# Shaping a nanobody against the immunity protein Imm1

A loop tyrosine stands out on the surface of Imm1, an immunity protein from Chitinophaga. In the starting model, a 118-residue nanobody gathered its framework and two of its binding loops, CDR1 and CDR2, around this residue, while CDR3 lay along nearby strands. Structures and binding changes alike came from computer prediction, and none was measured in the lab.

Target sequence, possibly one domain of the protein: MSIRTRLFSQINNEILSLEQVLHTIRAIRPEDVRYFNDGCFATLHHKLFITCKEQDPENISFRYDDNSGEAWFGVTKPNTSILTDAGDEYHVPLFSFVSREKAMQIITEFFNNPAQKPPSILWEPAEQFEWPYSL

Starting nanobody: QVQLQESGGGLVQAGGSLRLSCAASGTNFRLYTMGWYRQAPGKERELVAGIRTRGTTYYADSVKSRFTISRDNAKNTVYLQMNSLKPEDTAVYYCAAKHRFDFVQLYWGQGTQVTVSS

Predicted complex (target, then binder):
Amino acid sequence: MSIRTRLFSQINNEILSLEQVLHTIRAIRPEDVRYFNDGCFATLHHKLFITCKEQDPENISFRYDDNSGEAWFGVTKPNTSILTDAGDEYHVPLFSFVSREKAMQIITEFFNNPAQKPPSILWEPAEQFEWPYSL
Amino acid sequence: QVQLQESGGGLVQAGGSLRLSCAASGTNFRLYTMGWYRQAPGKERELVAGIRTRGTTYYADSVKSRFTISRDNAKNTVYLQMNSLKPEDTAVYYCAAKHRFDFVQLYWGQGTQVTVSS
Repeated sequence: MSIRTRLFSQINNEILSLEQVLHTIRAIRPEDVRYFNDGCFATLHHKLFITCKEQDPENISFRYDDNSGEAWFGVTKPNTSILTDAGDEYHVPLFSFVSREKAMQIITEFFNNPAQKPPSILWEPAEQFEWPYSL
Repeated sequence: QVQLQESGGGLVQAGGSLRLSCAASGTNFRLYTMGWYRQAPGKERELVAGIRTRGTTYYADSVKSRFTISRDNAKNTVYLQMNSLKPEDTAVYYCAAKHRFDFVQLYWGQGTQVTVSS
């Protein structure tokens, strides 16, 4: 199953190798995430969303959407409900940001098996968090 | 499926003005972050201006104070008012859209040419 990649404003809905994706992640500069600070790796059934705060590509947050319609957020601390605005009122868990190096590991795990949530981070379901308004 | 249609490009003398429009269809426009990019021959496409779903704006340093982005959600349209145009503003200008929550891809218009003569 091919994985389609969107990264920031640099890559839009292209089929890339894992090596090409990781090269792009390693090379991203603050100016590259100034406005469109997010992206997605997608198969037909599973999506891994990547988000950083504007101009801060060293701190990266992940969402995993499965085919059942459930969304999961990668977290660095379990059992928390606090959200932060990562831009344009798209919220992510406050304790969800990982280093660029860890993010590359998570992306590698998704590319190896998109049907499984990447195992190197804890995942918590979206309904656990206190959303600031109806979506 | 989001479809974007730019208009308003053309030829203008330095110091002149143009207003670009980008009409969106097939979408809930209120949930989209909108932007204008430009690409000159032989250069990378660059962000010029952006407007978020709640109206917060962004401008590249090269165009600040000269360009104004705005949106009219009732008309599903984003505008770029370009004043005090310079020859270095010559480029194809592209409208871009991104959904706030389902950002699997960016949507792009076909582009509109702006040419500023000296």

Residues are numbered sequentially along each chain, without an antibody numbering scheme, which makes that tyrosine the target's Tyr35. Each trial made one edit to the nanobody and was compared with the reference, the best design up to that point.

## CDR3 along the target's strands

The first trial changed Gln105 to Asn, and the predicted interaction was severely undermined. Glutamine had only brushed the target's Arg6, Asn12 and Asn13, whereas the shorter asparagine formed a hydrogen bond with Asn13. These contacts did not explain the loss, but they showed that a new hydrogen bond need not improve a design.

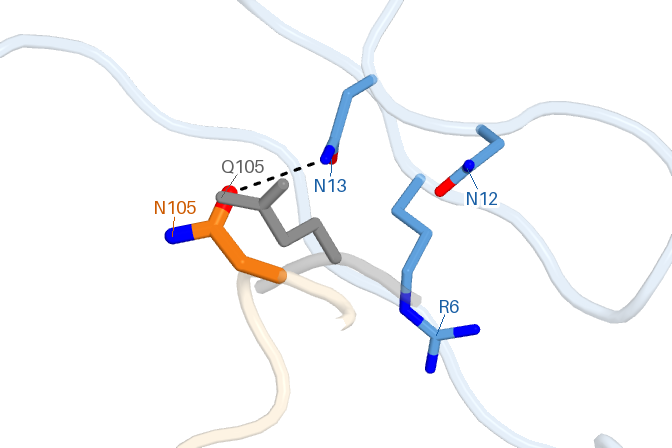
Gln105 to Asn beside Arg6, Asn12 and Asn13, with the old side chain in gray, the new one in orange and the target's residues in blue. Only one of the repeated predictions is pictured each time, with dashes for its possible hydrogen bonds; a bond that most other predictions lack is treated as absent in the text.

Changing Phe103 to Ser gave a variant predicted to associate far less readily than the reference. The phenyl ring had rested against the target's Asp38, Gly39, Phe49 and Tyr90. Serine kept the backbone hydrogen bond to the target's Arg6 and added another bond to that residue, but gave up all the packing. A small hydroxyl was probably poor compensation for a ring that covered so much surface.

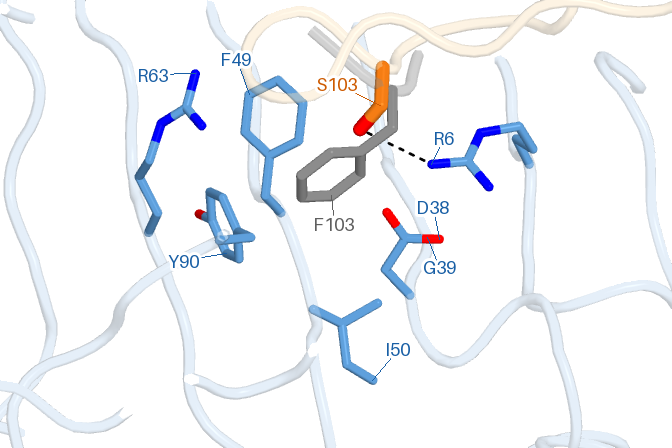
Phe103 to Ser, with the target's Arg6, Asp38, Gly39, Phe49 and Tyr90.

When Asp102 was changed to Ala, modelled binding appeared greatly diminished. Aspartate had made only glancing contact with the target's Lys47 and Phe49, yet without it the nanobody could not be placed with confidence. Its negative charge may have complemented Lys47, or it may have helped shape CDR3.

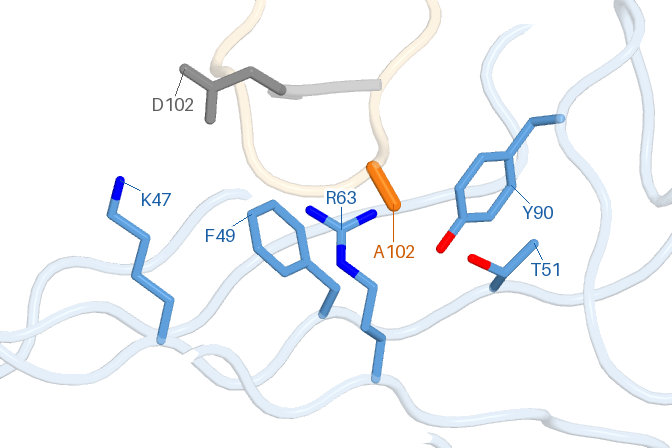
Asp102 to Ala, laid onto the earlier design's pose near the target's Lys47 and Phe49.

Editing Leu106 to Ile made predicted binding essentially no different, so leucine stayed. Isoleucine no longer packed against the target's Asn12, but it preserved the backbone hydrogen bond to that residue and still touched Arg6 and Phe36. Either hydrocarbon shape seemed able to cover this patch.

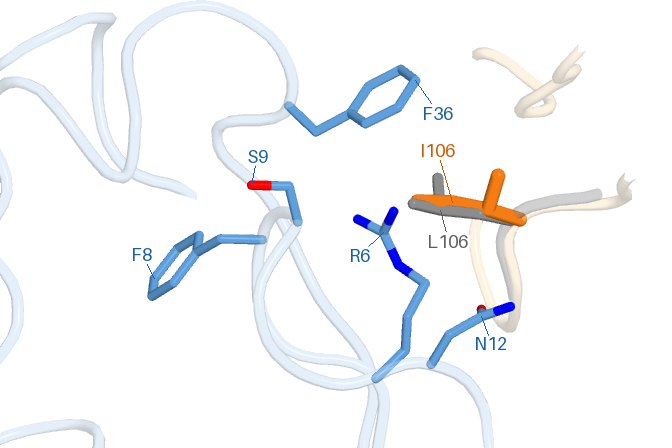
Leu106 to Ile, with the target's Arg6, Asn12 and Phe36.

With the edit of Phe101 to Ile in place, the target was predicted to be engaged better than by the reference, and this variant became the new reference. The backbone hydrogen bond to the target's Arg63 survived, while side-chain packing moved from Tyr90 to Tyr133. Next door, the nanobody's Arg100 lost its salt bridge with the target's Glu89 and switched its hydrogen bond from the backbone of Asp88 to that of Glu89. The compact, branched isoleucine may have let this stretch of CDR3 settle more comfortably.

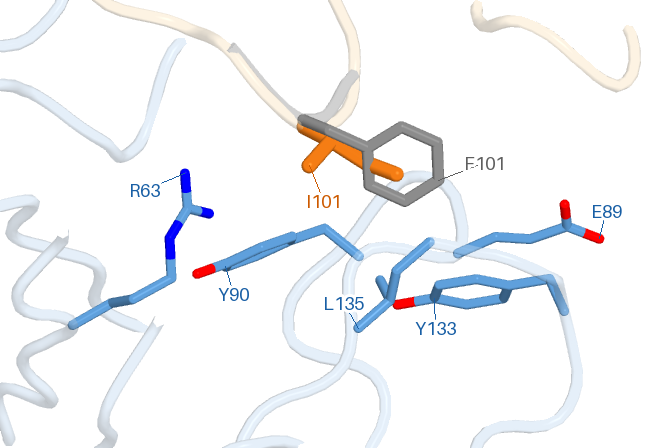
Phe101 to Ile, with the target's Arg63, Glu89, Tyr90 and Tyr133.

Changing Asp102 to Leu was likely a major setback. The aspartate still only grazed the target's Lys47 and Phe49, and replacing it again left the model without a reliable binding arrangement. Since both a small and a large nonpolar residue had fared badly, the missing feature was probably the carboxylate rather than bulk.

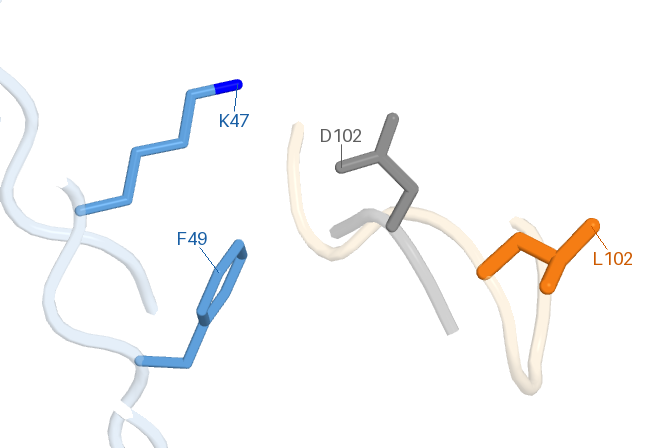
Asp102 to Leu, with the target's Lys47 and Phe49.

## Around the target's Tyr35, Phe36 and Asp88

After the edit of Ile51 to Tyr in CDR2, the computed interaction was largely undisturbed, and isoleucine was retained. Both residues met the target through a backbone hydrogen bond to Tyr35, which a different side chain can leave intact. Elsewhere, the nanobody's Tyr58 lost a hydrogen bond to the target's Arg34, and its Leu106 stopped packing against Asn12, at no evident cost.

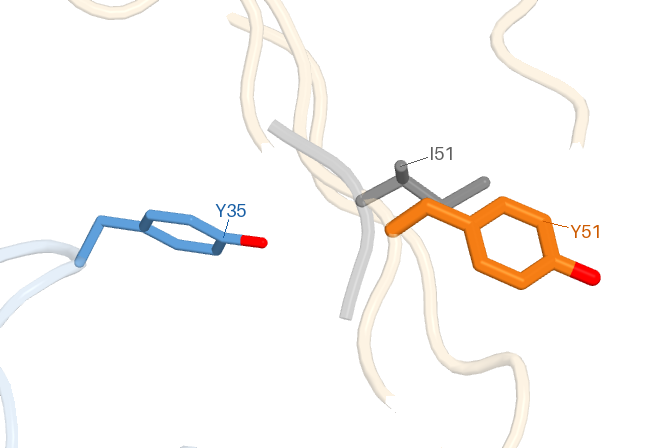
Ile51 to Tyr, with the target's Tyr35.

The variant carrying Thr53 to Val was expected to associate about as readily as the reference, and it was not carried forward. Valine resembles threonine in shape but has a methyl in place of the hydroxyl. It lost the side-chain hydrogen bond to the target's Asp88 while keeping both the backbone bond and the packing there, which suggested that the hydroxyl contributed little on balance.

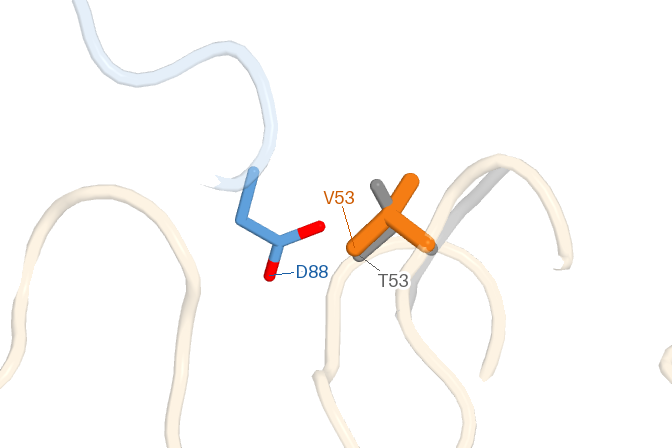
Thr53 to Val, with the target's Asp88.

In the presence of the CDR1 edit Thr33 to Ser, predicted binding appeared enhanced, and the variant took over as the reference. Serine maintained the hydrogen bond to the target's Asp88 but dropped threonine's packing against Tyr35 and Phe36. Lost contacts alone could not account for a gain. One possibility was that threonine's extra methyl had crowded the two aromatic rings.

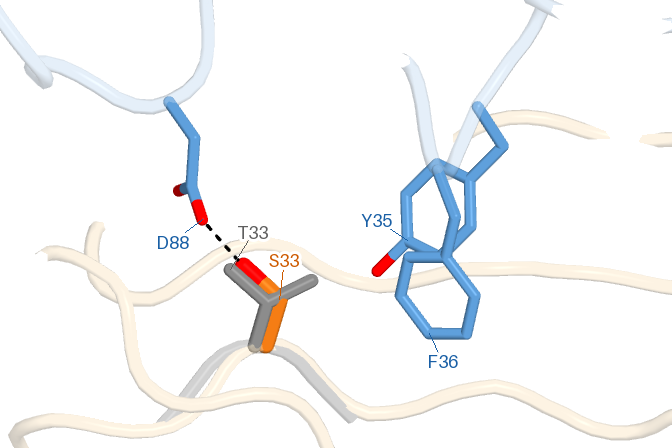
Thr33 to Ser, with the target's Tyr35, Phe36 and Asp88.

Changing Lys98 to Asn, at the base of CDR3, left the expected binding much the same, so lysine remained. It had packed against the target's Arg6, Phe36 and Asp38 and formed a salt bridge with Asp38. Asparagine kept the Phe36 contact and hydrogen-bonded to both Arg6 and Asp38. An amide can donate and accept hydrogen bonds, which may have let it stand in for a charge between these oppositely charged neighbours.

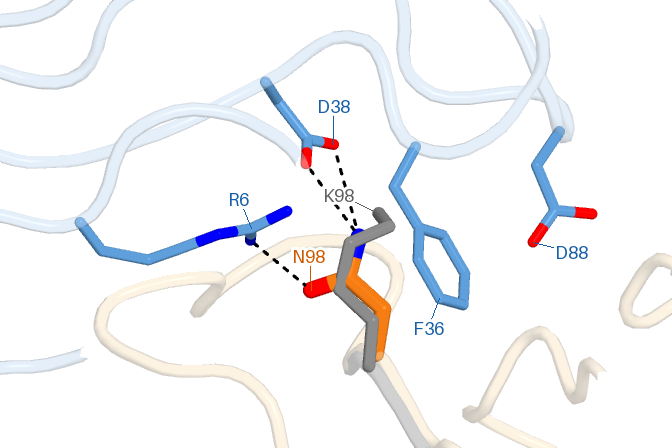
Lys98 to Asn, with the target's Arg6, Phe36 and Asp38.

Once Arg52 was changed to Tyr, the modelled nanobody engaged the target better than the reference had, and the edit was adopted. Tyrosine gave up a salt bridge with the target's Glu54, continued to pack against Tyr35 and Asp88, and also reached Gly87. The nanobody's Arg100 meanwhile lost its packing against Glu89. A flat, rigid ring plausibly fitted beside Tyr35 and the exposed glycine backbone well enough to outweigh the lost charge pair.

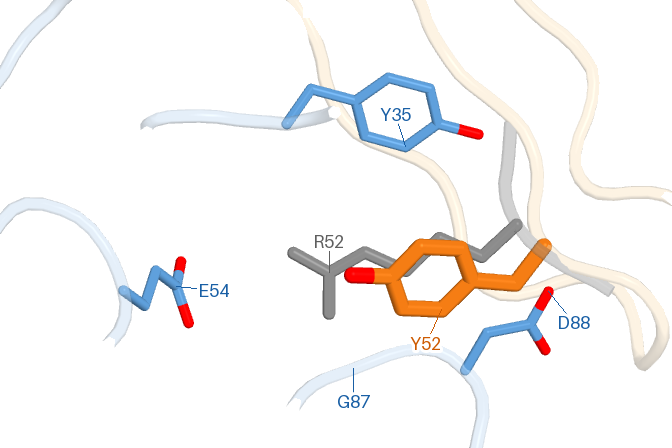
Arg52 to Tyr, with the target's Tyr35, Glu54, Gly87 and Asp88.

The edit of Tyr58 to Gly was, by prediction, a large step backward. This CDR2 ring had leaned against the target's Tyr35, and glycine made no consistent contact with the target. The edit probably uncovered part of Tyr35, and glycine's flexibility may also have loosened the nanobody's own strand.

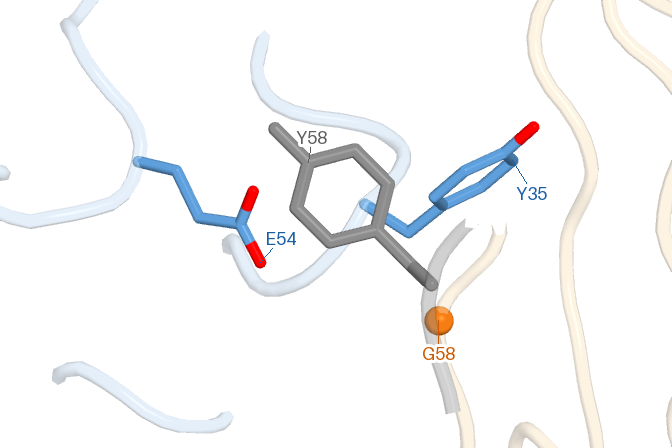
Tyr58 to Gly, with the target's Tyr35 and Glu54.

## The flanks of CDR3

Due to the edit of Leu106 to Gln, the modelled interaction was badly weakened. Leucine in this reference packed against the target's Arg6, Ser9 and Phe36, with a backbone hydrogen bond to Asn12. Glutamine held on to Phe36 alone.

Contacts also shifted farther away. The nanobody's Tyr37, Leu47 and Tyr52 lost their packing against the target's Ser9, Arg34 and Gly87, respectively, although Tyr52 gained a hydrogen bond to Glu54 and Tyr58 came to rest on Arg34. Given that isoleucine had been tolerated, position 106 seemed to need a nonpolar side chain to stay seated.

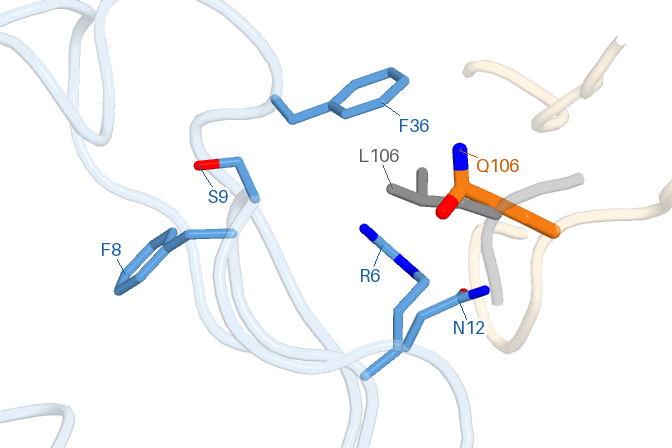
Leu106 to Gln, with the target's Arg6, Ser9, Asn12 and Phe36.

Reverting Ile101 to Phe produced a variant predicted to associate less readily than the reference. Isoleucine had been packing against the target's Tyr133 and Leu135. Phenylalanine touched Tyr90 and Tyr133 instead, keeping the backbone bond to Arg63, and the nanobody's Arg100 moved its hydrogen bond back from the Glu89 backbone to that of Asp88. The preference for isoleucine therefore held with Ser33 and Tyr52 present.

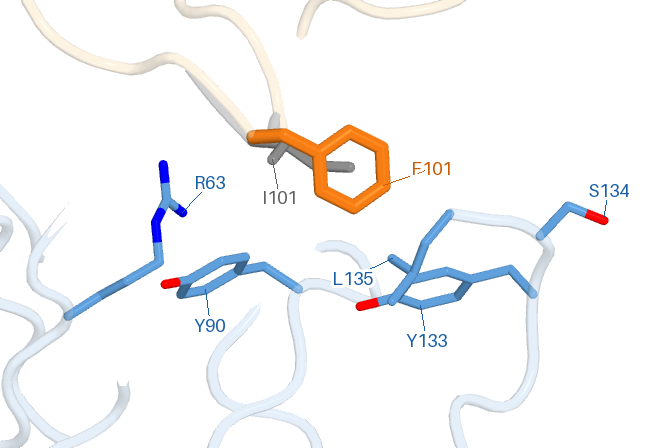
Ile101 to Phe, with the target's Arg63, Tyr90, Tyr133 and Leu135.

With Ile101 changed to Ala, computed binding appeared sharply reduced. Only the backbone bond to the target's Arg63 remained at this position. The nanobody's Arg100 lost its bond to the Glu89 backbone and its Lys98 stopped packing against Arg6, though Tyr52 gained a hydrogen bond to Glu54. Together, the variants suggested a matter of fit: alanine was too short to reach Tyr133 and Leu135, while phenylalanine had bulk in a less suitable shape.

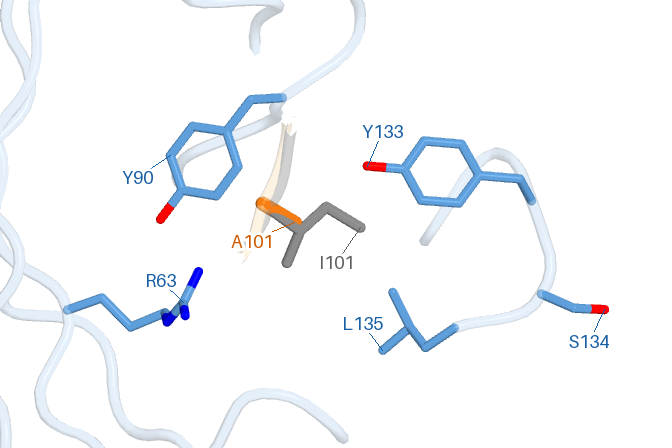
Ile101 to Ala, with the target's Arg63, Tyr133 and Leu135.

Editing Arg100 to His made predicted binding far weaker, and the reference stood. Arginine had packed against the target's Asp88 and hydrogen-bonded to the backbone of Glu89, whereas the histidine variant had no trustworthy placement. Shorter and mostly uncharged, histidine presumably lacked the reach or the positive charge that suited this acidic loop.

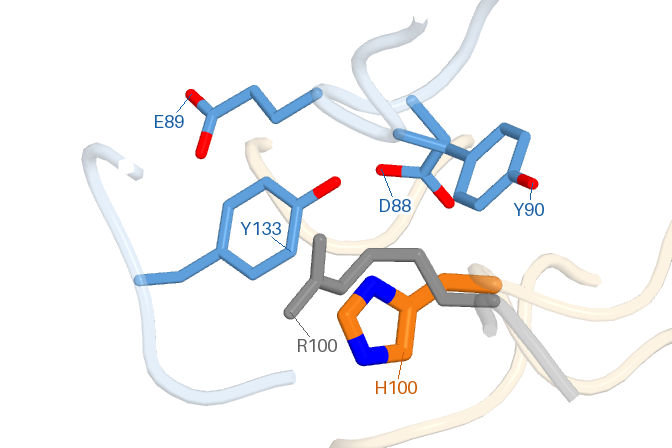
Arg100 to His, laid onto the earlier design's pose near the target's Asp88 and Glu89.

## The interface as a whole

The best design carried three edits: Thr33 to Ser, Arg52 to Tyr and Phe101 to Ile. It was predicted to bind far better than the starting nanobody, with a confidently modelled interface.

Final nanobody: QVQLQESGGGLVQAGGSLRLSCAASGTNFRLYSMGWYRQAPGKERELVAGIYTRGTTYYADSVKSRFTISRDNAKNTVYLQMNSLKPEDTAVYYCAAKHRIDFVQLYWGQGTQVTVSS

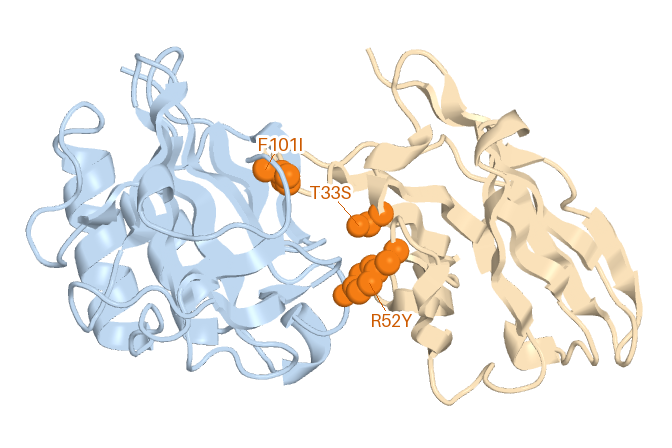
The whole final complex, with the target in pale blue, the nanobody in pale orange and the side chains that differ from the start as orange spheres.

The predictions favored a binder that covered the target's aromatic residues with well-fitted side chains. Around the target's Tyr35, that meant tyrosines at nanobody positions 52 and 58, and a small serine at 33 bonding to Asp88. In CDR3, it meant isoleucine at 101 against the target's Tyr133 and Leu135, phenylalanine at 103 against Phe49 and Tyr90, and leucine or isoleucine at 106 against Arg6 and Phe36.

Among the nanobody's polar residues, the predictions favored keeping Arg100 beside the target's acidic loop, Gln105 despite its light contacts, and Asp102, which formed a salt bridge with the target's Lys47 in the final model. Positions 51, 53 and 98 each tolerated the one alternative tried. The changes to avoid were stripping down the side chains at 58, 101 or 103, making 106 polar, shortening 105, and giving up the charge at 100 or 102.